Designing a minibinder against a DUF4253 protein from Neisseria

The surface this binder covers, on a DUF4253 domain-containing protein from Neisseria, is made mostly of loops, with a stretch of strand among them. It mixes acidic side chains with aromatic rings and exposed backbone. The binder, 68 residues long, lies against it mainly through its first helix.

Target sequence: MLSTQAKQLMQQYKTQFMQDCAERAPKLTAFIQEILQGRHWGFSDENESFDQAVALIMEYEYQDFSVYGWLRNPNGGYLGDGIIDFPEECLPEFDADVEDEIYGLGQDENEEDEVWDAVDDFYSGLHEYFSHWFANCFRTAAQNTASTLPAYFSVHDTNSYTNLATMQEELCDDIAEKFGWTSFWQD

Starting binder sequence: MTRRQKRRKLRILLAEAERLYHKIKAGDSEELRKKFFAVREEFKKLIRESPEFKELDGFDEEFKDLLQ

Here is the predicted structure of the unmutated complex.
């Protein structure tokens, strides 16, 4: 049985996470508006520019919700100098080892499976909330800039992305086919 | 640097290395290789300074085609 302290810890983290998201939404929205207008991207190659972008791919880290983005050119390759790192002040602050903290509160180590399941449910809830929050900020920014740049968002290390214009999940292979790319990943 | 900042930096360096790797494969040049190896050195320096991330040091295995 999970301890009361473990349950309270996870609820406190969830509440703080949701508060951070709400407080940071204006900065995230403003940053997305800037990148949709071509700002923050590096173009050392004089033959590359923001106008060549046909898609914006964004992903985040499972553990700490760091967000990265990059542009794709008409052939599906990388456009510009590289990945863009979203500023920390635009994103919720989360840097905790929840499982270790649960055991540090005296949780019975013989209940490892129950702890694992609870921590997994906790992260699933955060990811669901984060994904909807990010998408809402993105769509607001896209409306504010009148941007029609196709945009995709997902957790890192997956084979599908959410289309931020439709909110539908699309397989990477289907996205590549839609844009005429040889593949979604350039291995 | 905080633990979170170190992880973000390592992730950015790997992504930049991957981008440069693909550009080198499409059209090799001395300039691209210089940039790639500069990224590698920065990655390795951060790993050396951050024992907590030693298990994340998979750079040379991932890009071994360029490092032979």
């Amino acid at each position: 049985m999970l301890s009361t302290q473990a349950k309270q810890l996870m609820q406190q983290y969830k509440t703080q996470f949701m508060q951070d998201c709400a407080e940071r939404a204006p900065k995230l929205t403003a940053f997305i508006q800037e990148i949709l207008q071509g700002r923050h991207w590096g173009f050392s190659d004089e033959n590359e520019s923001f106008d060549q972008a046909v898609a914006l791919i964004m992903e985040y880290e499972y553990q700490d919700f760091s967000v990265y983005g990059w542009l794709r050119n008409p052939n599906g390759g990388y456009l510009g100098d590289g990945i863009i790192d979203f500023p920390e002040e635009c994103l919720p602050e989360f840097d905790a080892d929840v499982e270790d903290e649960i055991y540090g509160l005296g949780q019975d180590e013989n209940e490892e499976d129950e702890v694992w399941d609870a921590v997994d449910d906790f992260y699933s809830g955060l990811h669901e909330y984060f994904s909807h929050w990010f998408a809402n900020c993105f769509r607001t920014a896209a409306q504010n800039t009148a941007s029609t740049l196709p945009a995709y968002f997902s957790v890192h290390d997956t084979n599908s992305y959410t289309n931020l214009a439709t909110m539908q999940e699309e397989l990477c292979d289907d996205i590549a086919e839609k844009f005429g790319w040889t593949s979604f990943w350039q291995d | 640097m905080t633990r979170r900042q170190k992880r973000r930096k390592l992730r950015i360096l790997l992504a930049e290395a991957e981008r440069l790797y693909h550009k080198i494969k499409a059209g090799d040049s001395e300039e691209l290789r210089k940039k790639f190896f500069a990224v590698r050195e920065e990655f390795k320096k951060l790993i050396r300074e951050s024992p907590e991330f030693k298990e994340l040091d998979g750079f040379d295995e991932e890009f071994k085609d360029l490092l032979q």

All the structures and binding effects described here are computed predictions rather than measurements. Each candidate changes the incumbent, meaning the best design so far, and is ranked against it.

Candidate 1. Problem: What does R to A at position 4, early in the first helix, do? Solution: The candidate ranks lower, and the starting design stays. Binder R4 hydrogen-bonds to the backbone of target D64 and P92. Alanine's side chain cannot make these bonds, which may be why the variant has no reliable placement on the target.

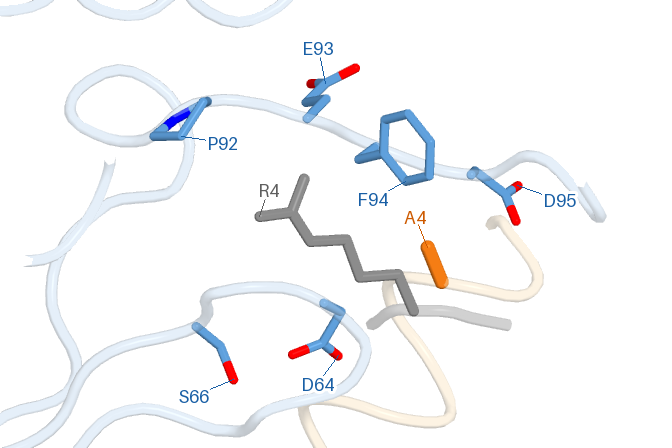
R to A at position 4 near target D64 and P92, with the old side chain gray, the new one orange and target residues blue. Dashes in these pictures mark polar contacts in a single prediction; the text goes by what most predictions agree on, which may be fewer bonds.

Candidate 2. Problem: How do A to M at position 15 and E to D at position 18, both in the first helix, fare together? Solution: The pair ranks higher and becomes the incumbent. Binder A15 touches only target I83, whereas methionine also reaches the rings of Y68 and W70. Binder E18 sits near the like charge of target D187, while the shorter aspartate hydrogen-bonds to target Y78. Elsewhere, binder E16 gains a hydrogen bond to the backbone of target I83, and binder R8 loses one to target S66. Better packing and less repulsion are both plausible causes, but neither change is tested alone.

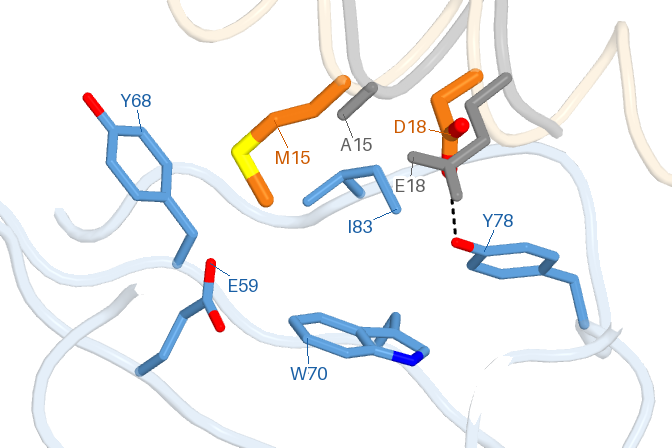
A to M at position 15 and E to D at position 18, with target Y68, W70, Y78 and I83.

Candidate 3. Problem: What about R to L at position 7 in the first helix, with K to L at position 35 in the second? Solution: This combination is predicted to be harmful and is dropped. In the incumbent, binder R7 forms a salt bridge with target D95, and binder K35 has no lasting partner. The variant's position is uncertain, so the missing bridge is only a likely explanation.

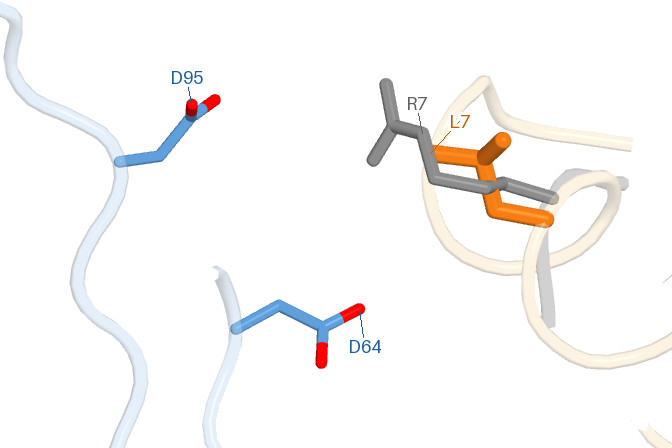
R to L at position 7, beside target D64 and D95.

Candidate 4. Problem: Does E to V at position 16, midway along the first helix, matter? Solution: It is predicted to be harmless but no real help, so glutamate stays. Valine only grazes target D81 and I83, giving up the hydrogen bond to the I83 backbone. Binder R19 also loses its bond to the backbone of target D81 and its contact with G82. The contacts do not explain why these losses cost so little.

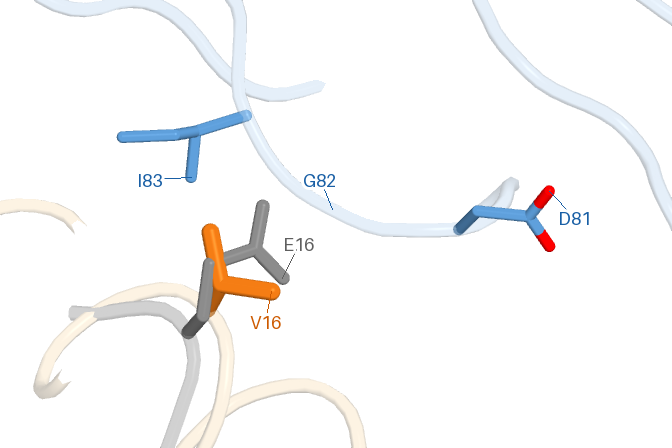
E to V at position 16, beside target D81, G82 and I83.

Candidate 5. Problem: What follows from R to P at position 7 with D to I at position 18? Solution: The candidate ranks far lower and is set aside. No dependable complex emerges. The changes remove the binder groups that pair with target D95 and Y78, and proline tends to disrupt a helix. Any of these could contribute.

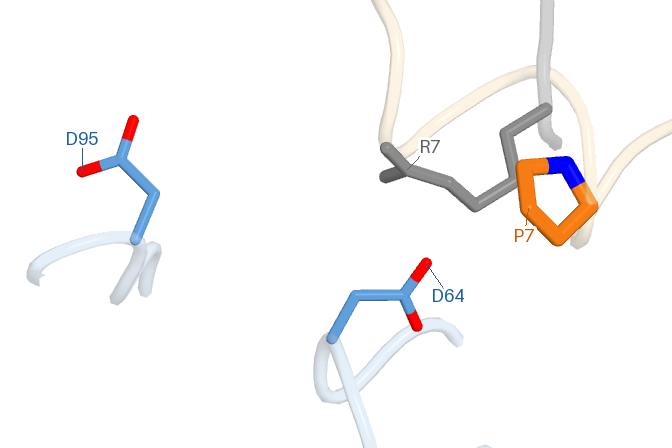
R to P at position 7, near target D64 and D95.

Candidate 6. Problem: How does the first helix take R to W at position 11 and K to R at position 23? Solution: It is predicted to bind far more weakly, and the incumbent holds. Binder R11 forms salt bridges with target E59 and E61, rests against Y68 and hydrogen-bonds to H156. Binder K23 pairs with target E48. Tryptophan removes a positive charge, while arginine keeps one but reshapes it. With no trustworthy structure and both changes made at once, the blame cannot be divided.

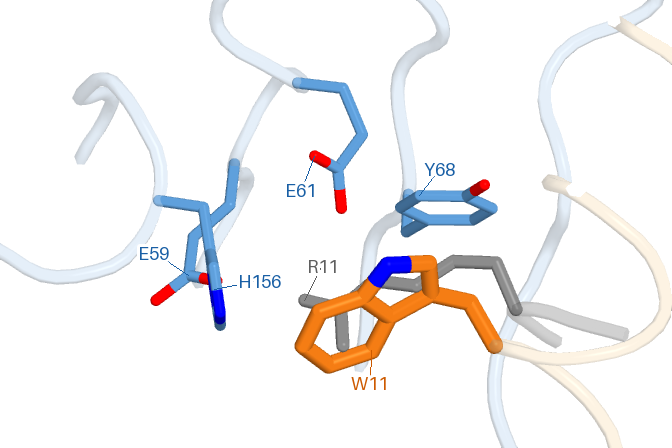
R to W at position 11, among target E59, E61, Y68 and H156.

Candidate 7. Problem: What is the effect of R to F at position 19, late in the first helix? Solution: The design ranks far higher and takes over as incumbent. Arginine lies against target Y78, D81 and G82 and hydrogen-bonds to the backbone of G80 and D81. Phenylalanine covers the same loop and adds target W70 and I83, suggesting that this partly nonpolar patch suits a flat ring. Binder K35 also gains a salt bridge with target D81. The gain comes even though binder R4 loses its bond to target D64 and binder R11 parts from target E59 and Y68.

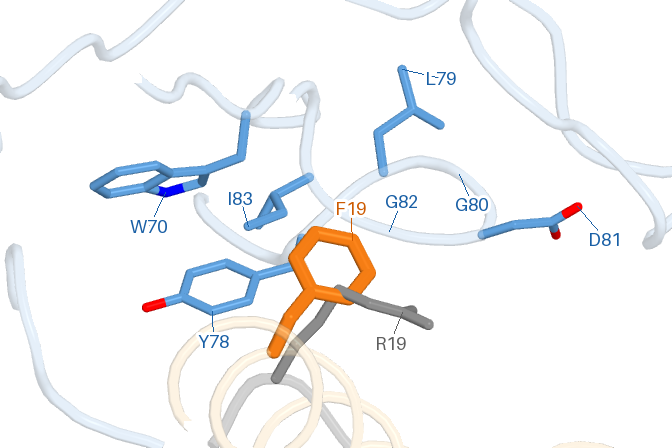
R to F at position 19, with target W70 and the loop from Y78 to I83.

Candidate 8. Problem: Does M to W at position 15 shift the ranking? Solution: It ranks about the same, and methionine is kept. In this incumbent, binder M15 touches only target Y68. Tryptophan also meets target E59, W70, I83 and H156 and hydrogen-bonds to E61. However, binder R11 and K35 lose their salt bridges to target E61 and D81, and binder R8 leaves target S66. The gains and losses may cancel.

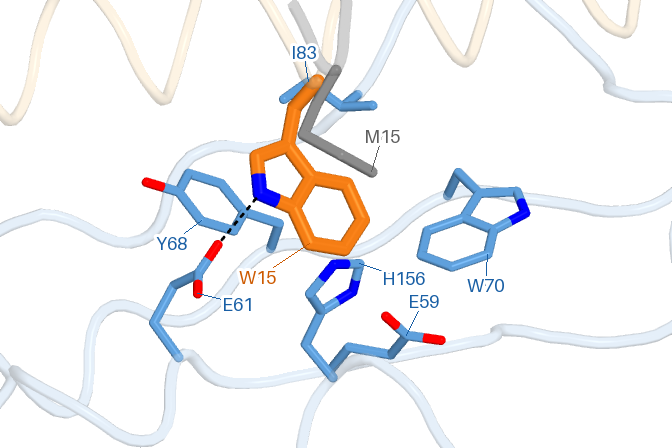
M to W at position 15, among target E61, Y68, W70 and I83.

Candidate 9. Problem: What happens with K to Y at position 23, near the end of the first helix? Solution: Predicted binding is much weaker, so lysine stays. Binder K23 forms a salt bridge with target E48, lies along Y78 and hydrogen-bonds to the backbone of G80. Tyrosine has no charge for that bridge, and the variant cannot be placed with confidence.

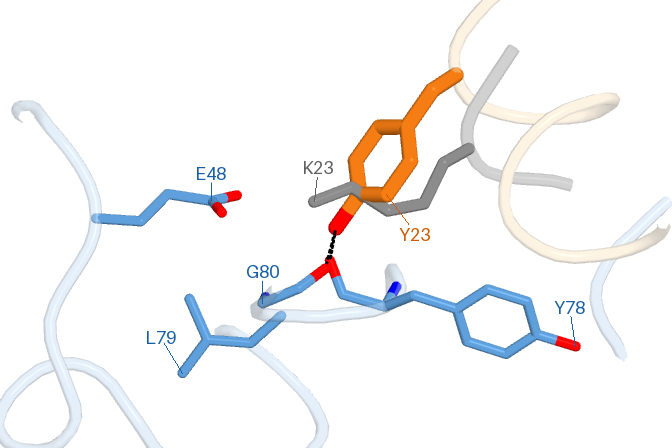
K to Y at position 23, near target E48, Y78 and G80.

Candidate 10. Problem: And K to A at position 23? Solution: This ranks far lower and is discarded. Alanine is too short to replace lysine's contacts with target E48, Y78 and G80, and no clear binding arrangement appears. Since a small residue also fares badly, crowding alone is an unlikely explanation at this site.

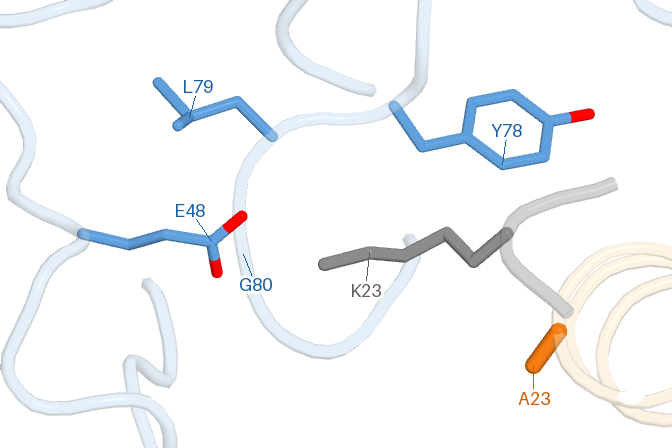
K to A at position 23, near target E48, Y78 and G80.

Candidate 11. Problem: Where do M to A at position 15 and F to E at position 19 leave the design? Solution: Together they are predicted to be very harmful, and neither is kept. The modelled complex is unreliable. Alanine probably gives up packing against target Y68, while glutamate replaces the ring with a negative charge near target D81. Their separate costs are unknown.

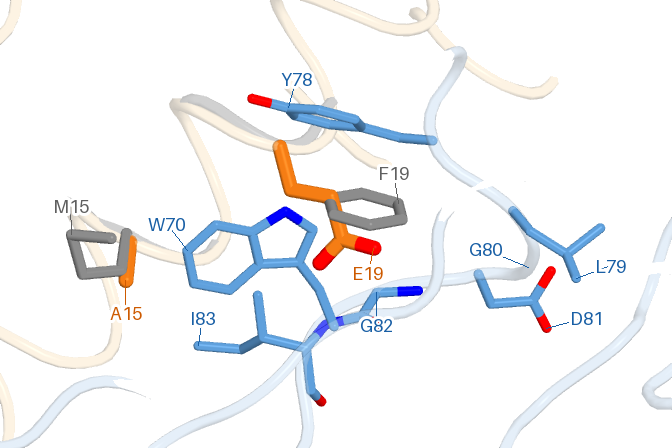
F to E at position 19 and M to A at position 15, laid onto the earlier design's pose near target W70, Y78 and D81.

Candidate 12. Problem: How does K to T at position 23 compare? Solution: It ranks far below the incumbent, which stands. Threonine can hydrogen-bond, but it is short and neutral, so it probably cannot link target E48 and G80 as lysine does. Where this variant would sit is unclear.

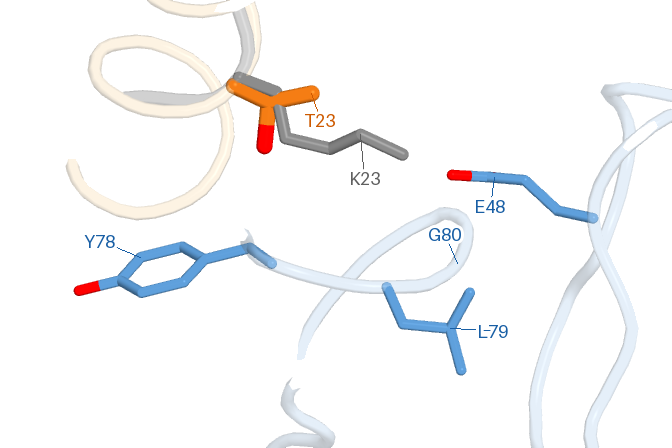
K to T at position 23, laid onto the earlier design's pose beside target E48, Y78 and G80.

Candidate 13. Problem: What does E to Q at position 16 do? Solution: The candidate is predicted to bind more tightly and becomes the incumbent. Binder E16 by now only rests against target I83. Glutamine touches G82 as well and hydrogen-bonds to the backbone of D81 and I83, while binder K35 settles against target D81. The amide can donate hydrogen bonds, unlike charged glutamate or valine. That may explain why simply removing the charge with valine, in an earlier incumbent, brings no gain.

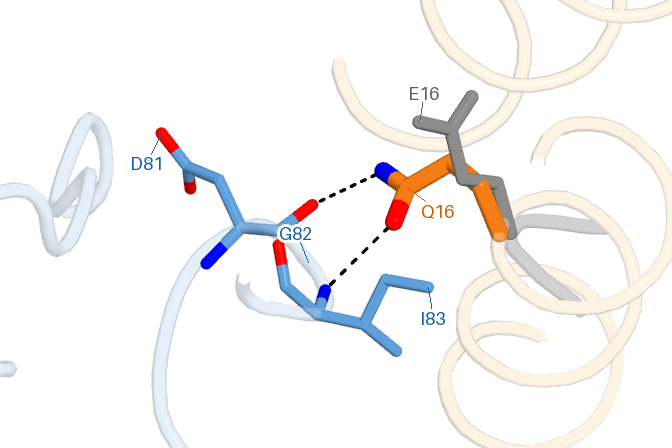
E to Q at position 16, beside target D81, G82 and I83.

Candidate 14. Problem: What comes of R to Y at position 8 and Q to L at position 16, both in the first helix? Solution: The pair ranks far lower and is dropped. Binder R8 lies against target S66 and forms a salt bridge with E88. Tyrosine lacks that charge, and leucine lacks the amide with which binder Q16 bonds to the target's backbone. Either loss could account for the lack of a convincing complex.

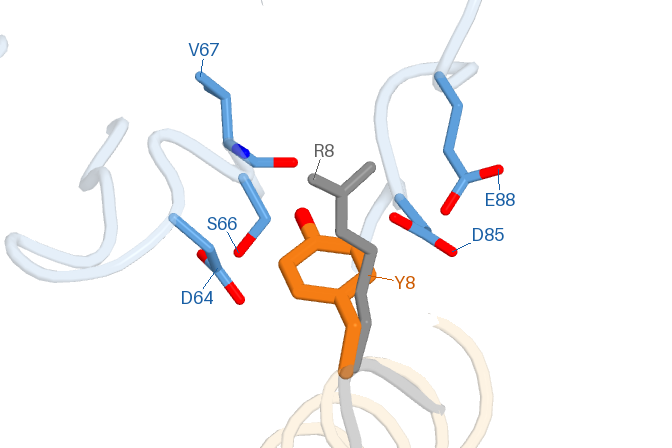
R to Y at position 8, laid onto the earlier design's pose near target S66, D85 and E88.

Candidate 15. Problem: With binder Q16 in place, how does K to Y at position 23 fare? Solution: It is again predicted to be very harmful, and lysine remains. Binder K23 still engages target E48, Y78 and G80 in the incumbent, and the tyrosine variant has no settled placement. The glutamine apparently cannot make up for the loss.

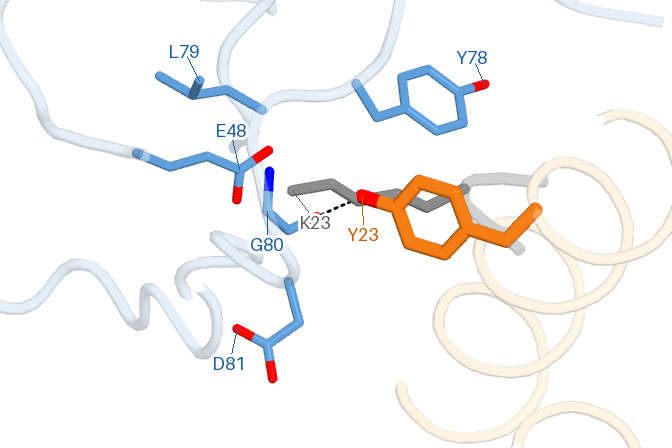
K to Y at position 23, with target E48, Y78, G80 and D81.

Candidate 16. Problem: What about K to W at position 23? Solution: The variant ranks far lower, leaving the incumbent unchanged. Tryptophan could in principle lie against target Y78, but it cannot form a salt bridge with E48, and no credible fit is found. As with the other single changes here, losing a long, positively charged side chain is the likely cause.

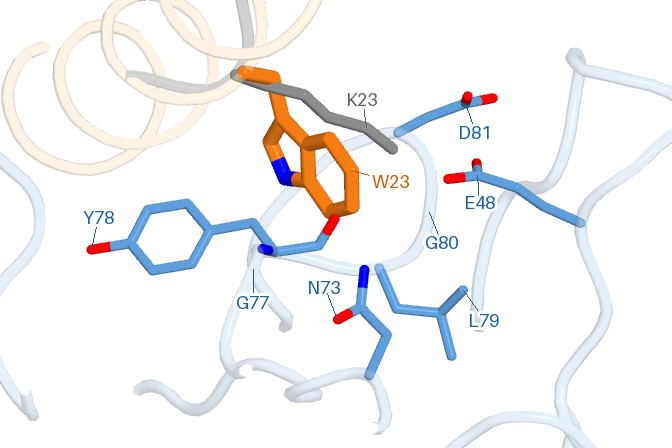
K to W at position 23, laid onto the earlier design's pose near target E48, Y78 and G80.

The best design is candidate 13, which ranks far higher than the start and has a confidently predicted interface. It carries A to M at position 15, E to Q at position 16, E to D at position 18 and R to F at position 19.

Final binder sequence: MTRRQKRRKLRILLMQADFLYHKIKAGDSEELRKKFFAVREEFKKLIRESPEFKELDGFDEEFKDLLQ

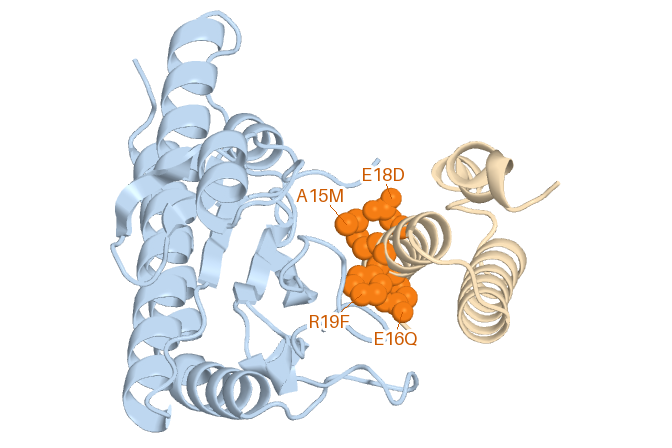
The whole final complex, with the target pale blue, the binder pale orange and the side chains that differ from the start as orange spheres.

The predictions favor a helix with a largely nonpolar middle and positive charges toward both ends. The clearest preferences are an aromatic ring at binder position 19 against target W70 and the Y78 to I83 loop, an amide at 16 for that loop's backbone, lysine at 23 for target E48, and arginine at 4 near target D64. Binder R8 and R11 pair with target E88 and D64 in the final model, though neither is changed alone. Binder I12 and M15 cover target Y68, and binder H22 meets target Y78, Q186 and D187. Binder M15 and D18 are supported only as a pair, and extra bulk at 15 brings no predicted gain. The predictions argue against neutral residues at 23, whether small or large, and against alanine at 4. Less directly, they also disfavor removing the arginines at 7, 8 and 11, putting proline in the first helix, or placing an acid at 19.